# Reading a nanobody's interface with a PIN-family toxin

The target is a putative bacterial toxin of the PIN family, from a toxin-antitoxin system. The site combines its N-terminal segment with neighboring strands, loops and helices, offering a nanobody aromatic rings, charged side chains and exposed backbone.

Target sequence: MQVFNAFYIVLDSNVIIASFASRGLCYDVFELCLSEHQIVISKALLREIARGLRKKIKLPKSLVKRIQDFLTSESEIAMAAKVPSDSCRDPGDLEILGIALVSRADVIVSGDEDLLALKEFRSIPVLSPREFWHFIQRRVRRSKGCQK

Starting nanobody: QVQLVESGGGLVQPGGSLRLSCAASGFPSPYFIPKRMGWFRQAPGQGLEAVAAILRNGGKKYYADSVKGRFTISRDNSKNTLYLQMNSLRAEDTAVYYCAADGRRWSVNDGEYDYWGQGTLVTVSS

Predicted structure:
């Protein structure tokens, strides 16, 4: 019963950026979260995504702006809670943890080794896109890898 | 400490309407808003059936196929109240209706809710 599987999900910036690069597992995860769940982001995370779309994917400014507006309209915007600086090495990872904490997220989805090494943060699981998809697939459908 | 109290049940004829309310109180802070709230029902001799659910900011709503188009879920976070508008009622809608709210939950597989009301009886009979 899908109505009782709607989750609050924090997606790492790279998962979202990869979703705009190709139609692989990250794209499938992103589409599922948009349609069946609730994505939570912060303004800082939005800026990081925009930078990645411009610099890594090389999208034109106008398209990046449209993507930012789309993500803003589809996501719950949160102000990340302050988390201990020793929770992760990278400031970007601390932002993900802070969003998850303030929003009481059900899951963090990331391909980042440092985040995945936590396995969970304050009882919030940290899953790879493949782990998340496999879990959800018991109830929805299968998809391909996103490890590109 | 958390309490969910349903009201608005009763006897109604087929084709009629009822509006259920669920007043929520006792959350850890005045800024706590349950992530998910929903309505469940249990008919005599039957298992628990999920009816509808709504996310915390009212953005996404979900309905069981059996009630889609007839029932409308809504919530008012300023009053900590959940609603279920039930139109075009049928005999098969006869059940005890329960309000539920998600508090803190790791499990991602069952859609289990942490807080439950006592239920309110809806009887659809001529």
């Amino acid at each position: 019963m899908q109505v009782f599987n709607a989750f609050y999900i924090v997606l790492d910036s790279n998962v979202i950026i990869a979703s705009f690069a190709s139609r692989g597992l990250c794209y499938d995860v992103f589409e599922l979260c948009l349609s069946e769940h609730q994505i939570v982001i912060s303004k800082a995370l939005l800026r990081e995504i925009a930078r990645g779309l411009r610099k890594k994917i090389k999208l034109p400014k106008s398209l990046v702006k449209r993507i930012q507006d789309f993500l803003t309209s589809e996501s719950e915007i949160a102000m990340a809670a302050k988390v201990p600086s020793d929770s992760c090495r990278d400031p970007g990872d601390l932002e993900i943890l802070g969003i998850a904490l303030v929003s009481r997220a059900d899951v963090i989805v990331s391909g980042d080794e440092d985040l995945l090494a936590l396995k969970e943060f304050r009882s919030i699981p940290v899953l790879s896109p493949r782990e998340f998809w496999h879990f959800i697939q018991r109830r929805v459908r299968r998809s391909k890898g996103c490890q590109k | 400490q958390v309490q969910l109290v349903e009201s608005g049940g009763g006897l109604v004829q087929p084709g009629g309407s009822l509006r259920l309310s669920c007043a929520a109180s006792g959350f850890p802070s005045p800024y706590f808003i349950p992530k998910r709230m929903g309505w469940f029902r249990q008919a005599p001799g039957q298992g628990l059936e999920a009816v509808a659910a709504i996310l915390r900011n009212g953005g996404k709503k979900y309905y069981a196929d059996s009630v889609k188009g007839r029932f409308t879920i809504s919530r008012d976070n300023s009053k900590n109240t959940l609603y279920l508008q039930m139109n075009s009622l049928r005999a098969e809608d006869t059940a005890v209706y329960y309000c539920a709210a998600d508090g803190r939950r790791w499990s991602v597989n069952d859609g289990e809710y942490d807080y439950w009301g006592q239920g309110t009886l809806v009887t659809v009979s001529s």

All structures and binding effects here are computed, not measured. Residues are numbered sequentially along each chain, without an antibody numbering scheme. Each round mutates the template, meaning the best design so far.

## 1. A53V/N57S

Does A53V/N57S confer improved recognition of the target? No; predicted recognition is about the same, and the template stays.

In the binder's CDR2, valine rests against target Phe4 as Ala53 does. Ser57 gives up asparagine's hydrogen bond to target Glu76 and only grazes Tyr8 and Gln38. That bond appears dispensable, unless the valine offsets its loss.

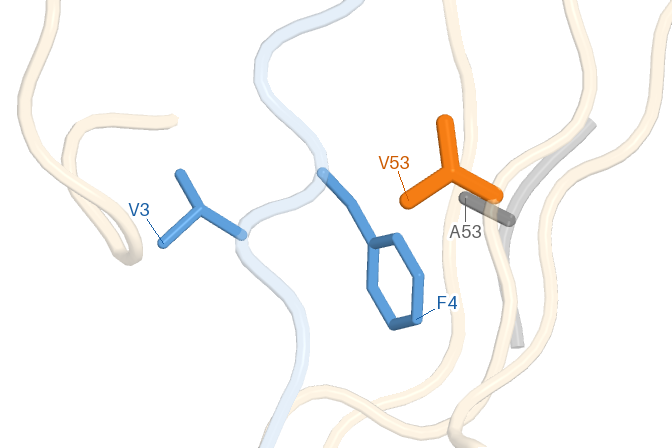
A53V is shown with target Val3 and Phe4, the old side chain in gray, the new in orange and the target residues in blue. Dashes in these pictures mark polar contacts in a single prediction; the description keeps to bonds found in a majority of the models.

## 2. K35V/W106K

Can you say whether K35V/W106K raises binding? It doesn't; it lowers predicted binding sharply and is dropped.

Lys35 in CDR1 forms a salt bridge with target Asp106, lies against Tyr8 and Arg104, and hydrogen-bonds to the latter's backbone. Valine lacks both the reach and the charge. In CDR3, lysine replaces the Trp106 ring that meets target Pro125. The variant has no reliable modelled position, and either mutation could be responsible.

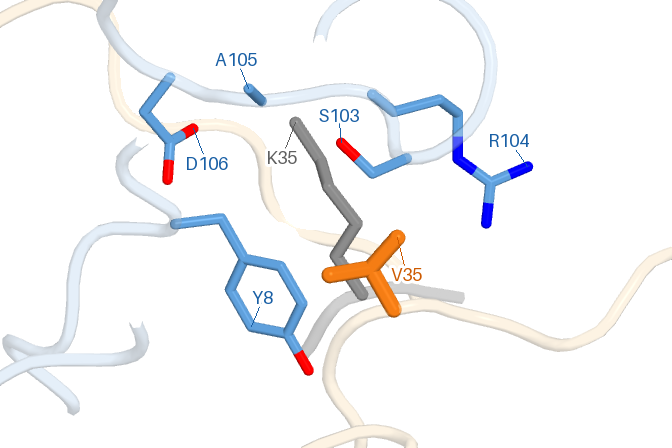
K35V is shown with target Tyr8, Arg104 and Asp106.

## 3. I33W/K35W

Does I33W/K35W compromise recognition of the target? Yes, predicted recognition is badly compromised, so the template stands.

Binder Ile33 and Lys35 use their backbones to hydrogen-bond with target Arg104 and Tyr8, respectively. Two bulky rings may crowd this close approach, and tryptophan cannot replace the lysine's salt bridge. This is an inference, since the variant cannot be placed with confidence.

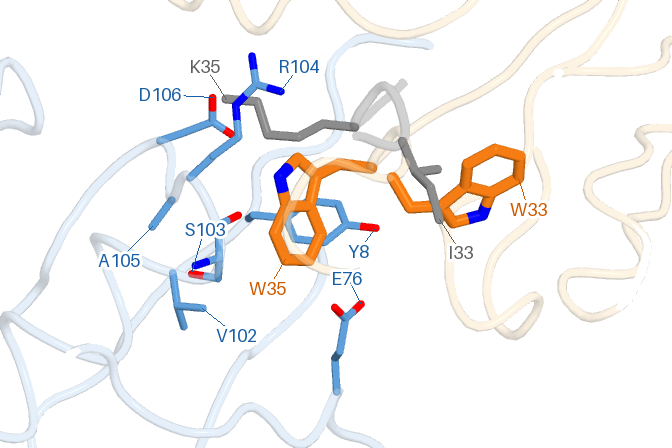
I33W/K35W appears with target Tyr8, Glu76, Arg104 and Asp106.

## 4. F32M/K35E

Would F32M/K35E hurt how this binder sticks to the target? Yes, it is predicted to hurt greatly, and it is set aside.

Methionine removes the binder's Phe32 ring from target Arg104, while Glu35 puts a negative charge where lysine pairs with target Asp106. Repulsion is plausible, but no dependable arrangement emerges to show it.

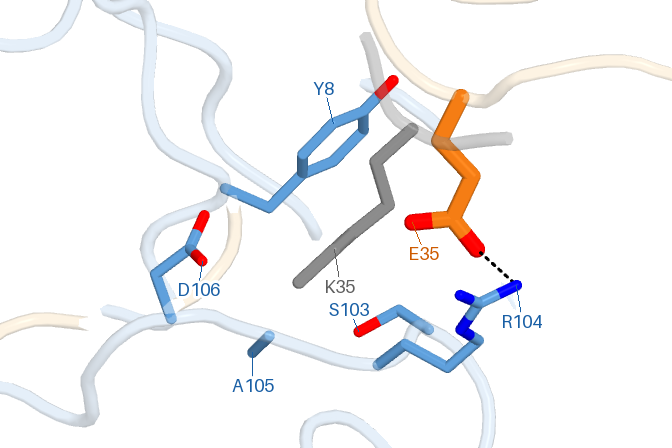
K35E is drawn with target Tyr8 and Ser103 through Asp106.

## 5. L55F/W106L/V108L

What's the binding verdict on L55F/W106L/V108L? Unfavorable: predicted binding is far weaker, and the template is unchanged.

Binder Leu55 nestles among target Ala6, Tyr8 and Gln38, where phenylalanine may be too large. Leucine at binder position 106 offers target Pro125 less surface than tryptophan, while binder Val108 has no steady contact to lose. With the variant's placement uncertain, the new contacts are unknown.

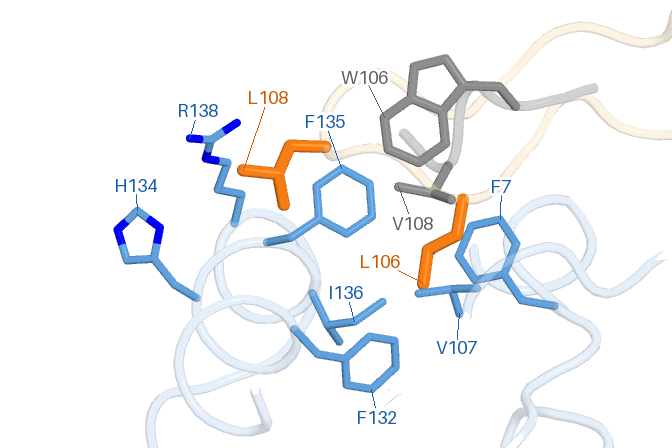
W106L/V108L is shown with target Phe7, Val107, Phe132 and Phe135.

## 6. K35I/R56H

Does K35I/R56H improve recognition of the target? No, modelled recognition worsens greatly, and neither mutation is kept.

Binder Arg56 forms a salt bridge with target Glu76, leans on Tyr8 and hydrogen-bonds to the Ser103 backbone. Histidine is shorter and mostly neutral, and binder Ile35 cannot pair with target Asp106. No convincing complex results. Every Lys35 replacement has fared poorly, which suggests the lysine matters, although each comes with a second mutation.

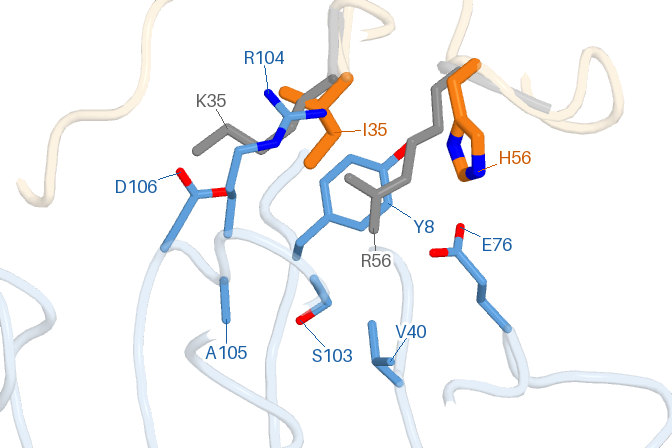
K35I/R56H appears with target Tyr8, Glu76, Ser103 and Asp106.

## 7. V108N

Would you say V108N raises binding? It does in the prediction, and this variant becomes the template.

Val108 in CDR3 has no lasting target contact, whereas asparagine brushes target Arg139. A polar amide may suit that charged neighborhood better than a hydrophobic branch. The gain belongs to this one mutation, though so light a contact hardly explains it.

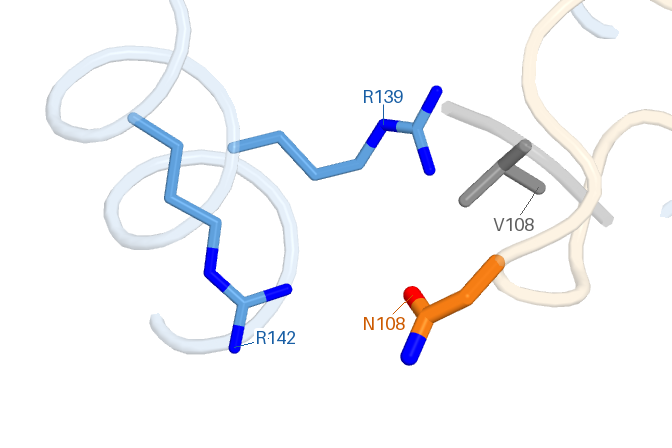
V108N is shown with target Arg139 and Arg142.

## 8. G111D

Does G111D compromise recognition of the target? No, predicted recognition is essentially unaffected, and the template keeps its glycine.

Gly111 in CDR3 only skims target Val3 and Asn5, and aspartate finds no steady partner. Little appears to be lost or gained at this fringe of the interface.

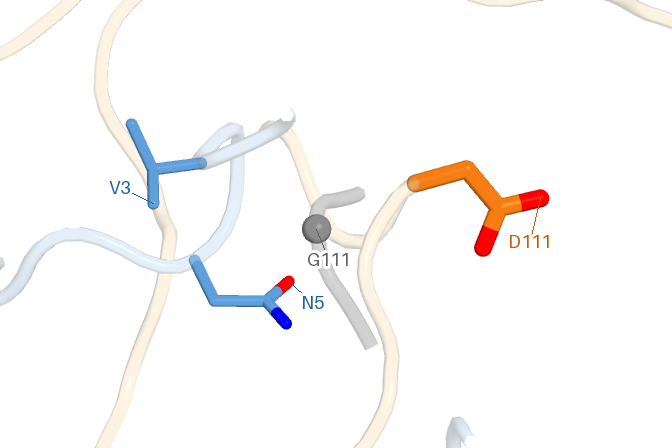
G111D is drawn with target Val3 and Asn5.

## 9. G59R/R104S

Would G59R/R104S hurt the binder's hold on the target? No, it is predicted to help, and both mutations enter the template.

Gly59 in CDR2 makes no steady contact, but arginine reaches out to hydrogen-bond with the backbone of target Thr72 and Ser73. The binder's own Arg104, in CDR3, also lacks a partner, and its serine replacement lightly meets target Asn5, Ala6 and Asp106. The benefit could come from the new bonds, from removing a bulky charge, or from both.

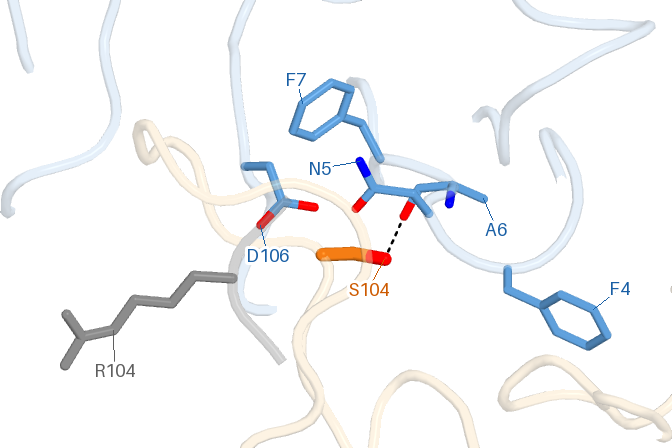
The binder's R104S is shown with target Asn5, Ala6 and Asp106.

## 10. R36Q/R56N/R59T

What's the verdict on R36Q/R56N/R59T? Unfavorable: computed binding is much weaker, so all three arginines stay.

In this template, binder Arg36 hydrogen-bonds to the backbone of target Phe4, binder Arg56 pairs with target Glu76, and binder Arg59 reaches the target backbone at Thr72 and Ser73. Shorter, neutral side chains probably cannot maintain this network, and the variant settles into no trustworthy position.

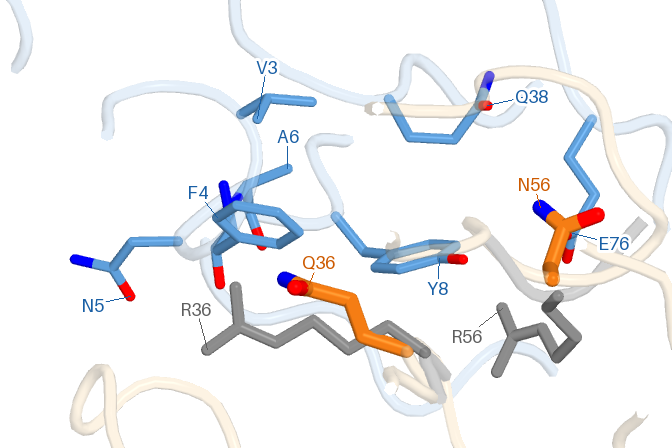
R36Q/R56N appears with target Phe4, Ala6, Tyr8 and Glu76.

## 11. S104P/W106E/N109L

Does S104P/W106E/N109L confer improved recognition? Yes, predicted recognition improves, and the template takes all three mutations.

By now, binder Trp106 covers target Phe7, Val107, Pro125, Leu127, Phe132 and Phe135. Glutamate gives these up and rests against target Ile124. However, where binder Asn109 only grazes target Arg139, leucine sits against target Phe7, Asp106 and Phe135, and its backbone hydrogen-bonds to Arg139. Binder Pro104 trades serine's faint contacts for a light touch on target Arg104.

Elsewhere, binder Ser107 and Tyr62 gain hydrogen bonds to the backbone of target Asp106 and Glu36, respectively, while binder Asp102 loses a salt bridge with target Arg104. CDR3 seems to resettle, with leucine taking over part of the hydrophobic patch, but no single mutation can claim the credit.

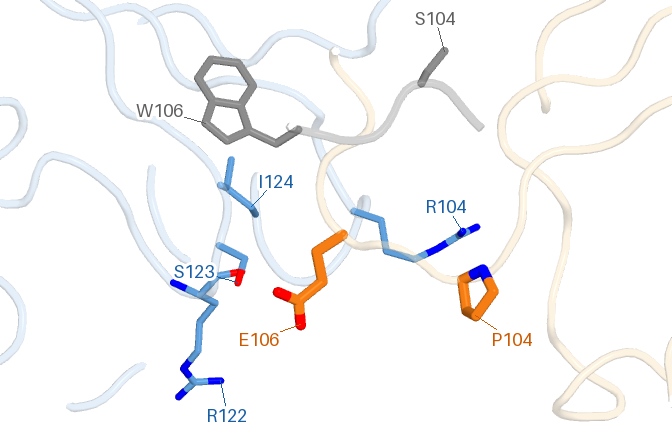
S104P/W106E is shown with target Arg104, Arg122, Ser123 and Ile124.

## 12. F32D/I33F/R59K

Can you tell whether F32D/I33F/R59K raises binding? It doesn't; it lowers predicted binding and is not carried forward.

Binder Phe32 lies against target Arg104, to which binder Ile33 makes a backbone hydrogen bond. Binder Arg59 now bonds to the target backbone at Ser73 and Ser75. None of the replacements holds a steady contact, and a new one between binder Leu109 and target Val107 apparently cannot compensate. Lysine keeps the charge at position 59, so arginine's forked hydrogen-bonding tip may be what counts there.

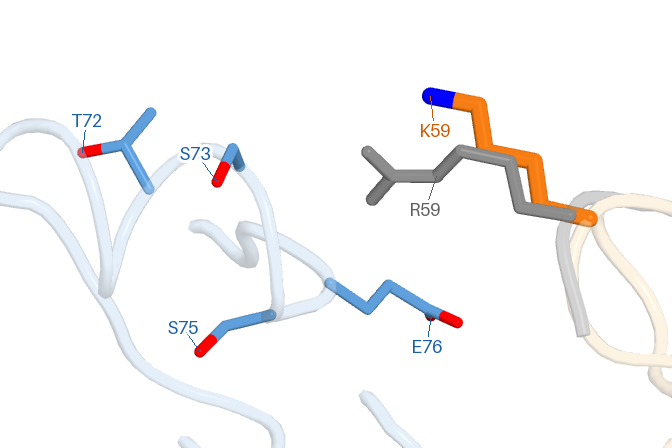
R59K is drawn with target Thr72, Ser73, Ser75 and Glu76.

## 13. S107M

Does S107M compromise recognition of the target? Yes, modelled recognition suffers, and the serine stays.

Binder Ser107 fits against target Asp106 and Ile124 and hydrogen-bonds to the Asp106 backbone. Methionine, larger and lacking a hydroxyl, meets target Pro125 instead. Hydrogen bonds from binder Asn108 to target Asp106 and from binder Tyr62 to target Glu36 also vanish, suggesting that the small serine helps seat more than itself.

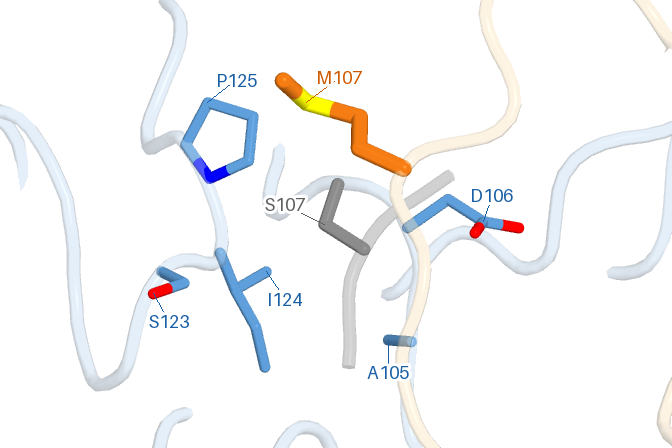
S107M appears with target Asp106, Ile124 and Pro125.

## 14. P30D/F32Y/K61T

Would P30D/F32Y/K61T hurt how the binder sticks? No, no real effect is expected, and the template remains.

Binder positions 30 and 61 have no steady target contact before or after. Tyr32 lies against target Arg104 as phenylalanine does, consistent with either aromatic ring serving there.

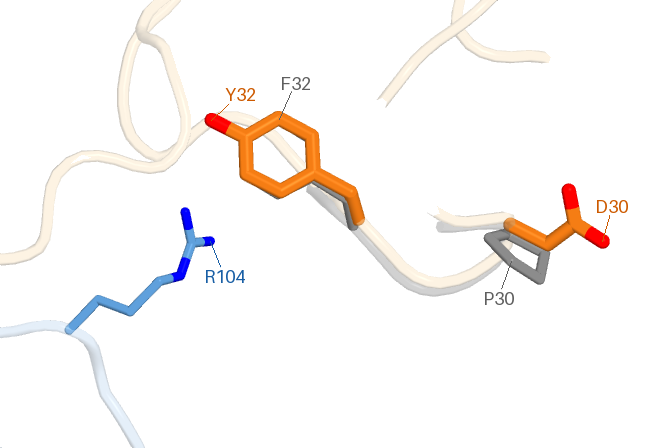
P30D/F32Y is shown with target Arg104.

## 15. R36G/A53D

What's the binding verdict on R36G/A53D? Unfavorable: predicted binding is weaker, and the pair is left out.

Binder Arg36 here forms a salt bridge with target Asp106 and a hydrogen bond to the Ala6 backbone, and glycine loses both. Binder Asp53 still meets target Phe4, but a charge against that ring is probably less welcome than alanine or valine. Either mutation may contribute.

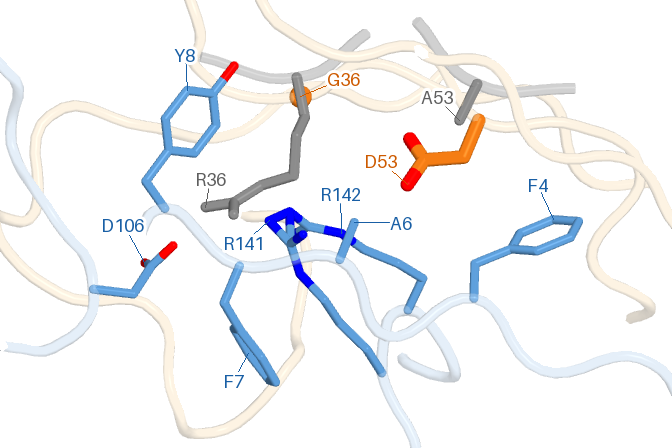
R36G/A53D is drawn with target Phe4, Ala6 and Asp106.

## What the target asks of a binder

The best design overall is the template from round 11. It carries G59R/R104P/W106E/V108N/N109L relative to the start, ranks far above it in the predictions, and has a confidently modelled interface.

Final nanobody: QVQLVESGGGLVQPGGSLRLSCAASGFPSPYFIPKRMGWFRQAPGQGLEAVAAILRNGRKKYYADSVKGRFTISRDNSKNTLYLQMNSLRAEDTAVYYCAADGPRESNLDGEYDYWGQGTLVTVSS

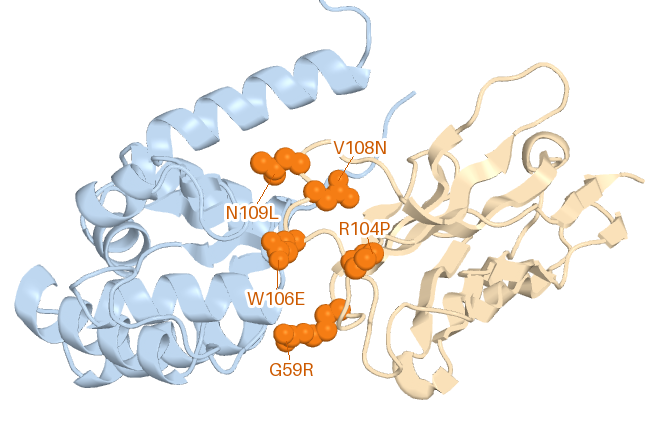
The whole complex shows the target in pale blue and the binder in pale orange, with side chains that differ from the start as orange spheres.

The predictions favor long, positive side chains in CDR1 and CDR2: Lys35 and Arg36 for target Asp106, Arg56 for target Glu76, and Arg59 for exposed target backbone. Around them, the favored binder has an aromatic ring at 32 against target Arg104, a small nonpolar residue at 53 against target Phe4, and leucine at 55 beside target Tyr8.

In CDR3, they favor a small hydrogen-bonding serine at 107, asparagine over valine at 108, and leucine at 109 against target Phe7 and Phe135, accompanied by binder Pro104 and Glu106. Of these preferences, only those at 107 and 108 rest on single mutations, so the others are more tentative.

The predictions argue against shortening or neutralizing the binder's contacting basic residues, crowding position 107, or placing a charge against target Phe4.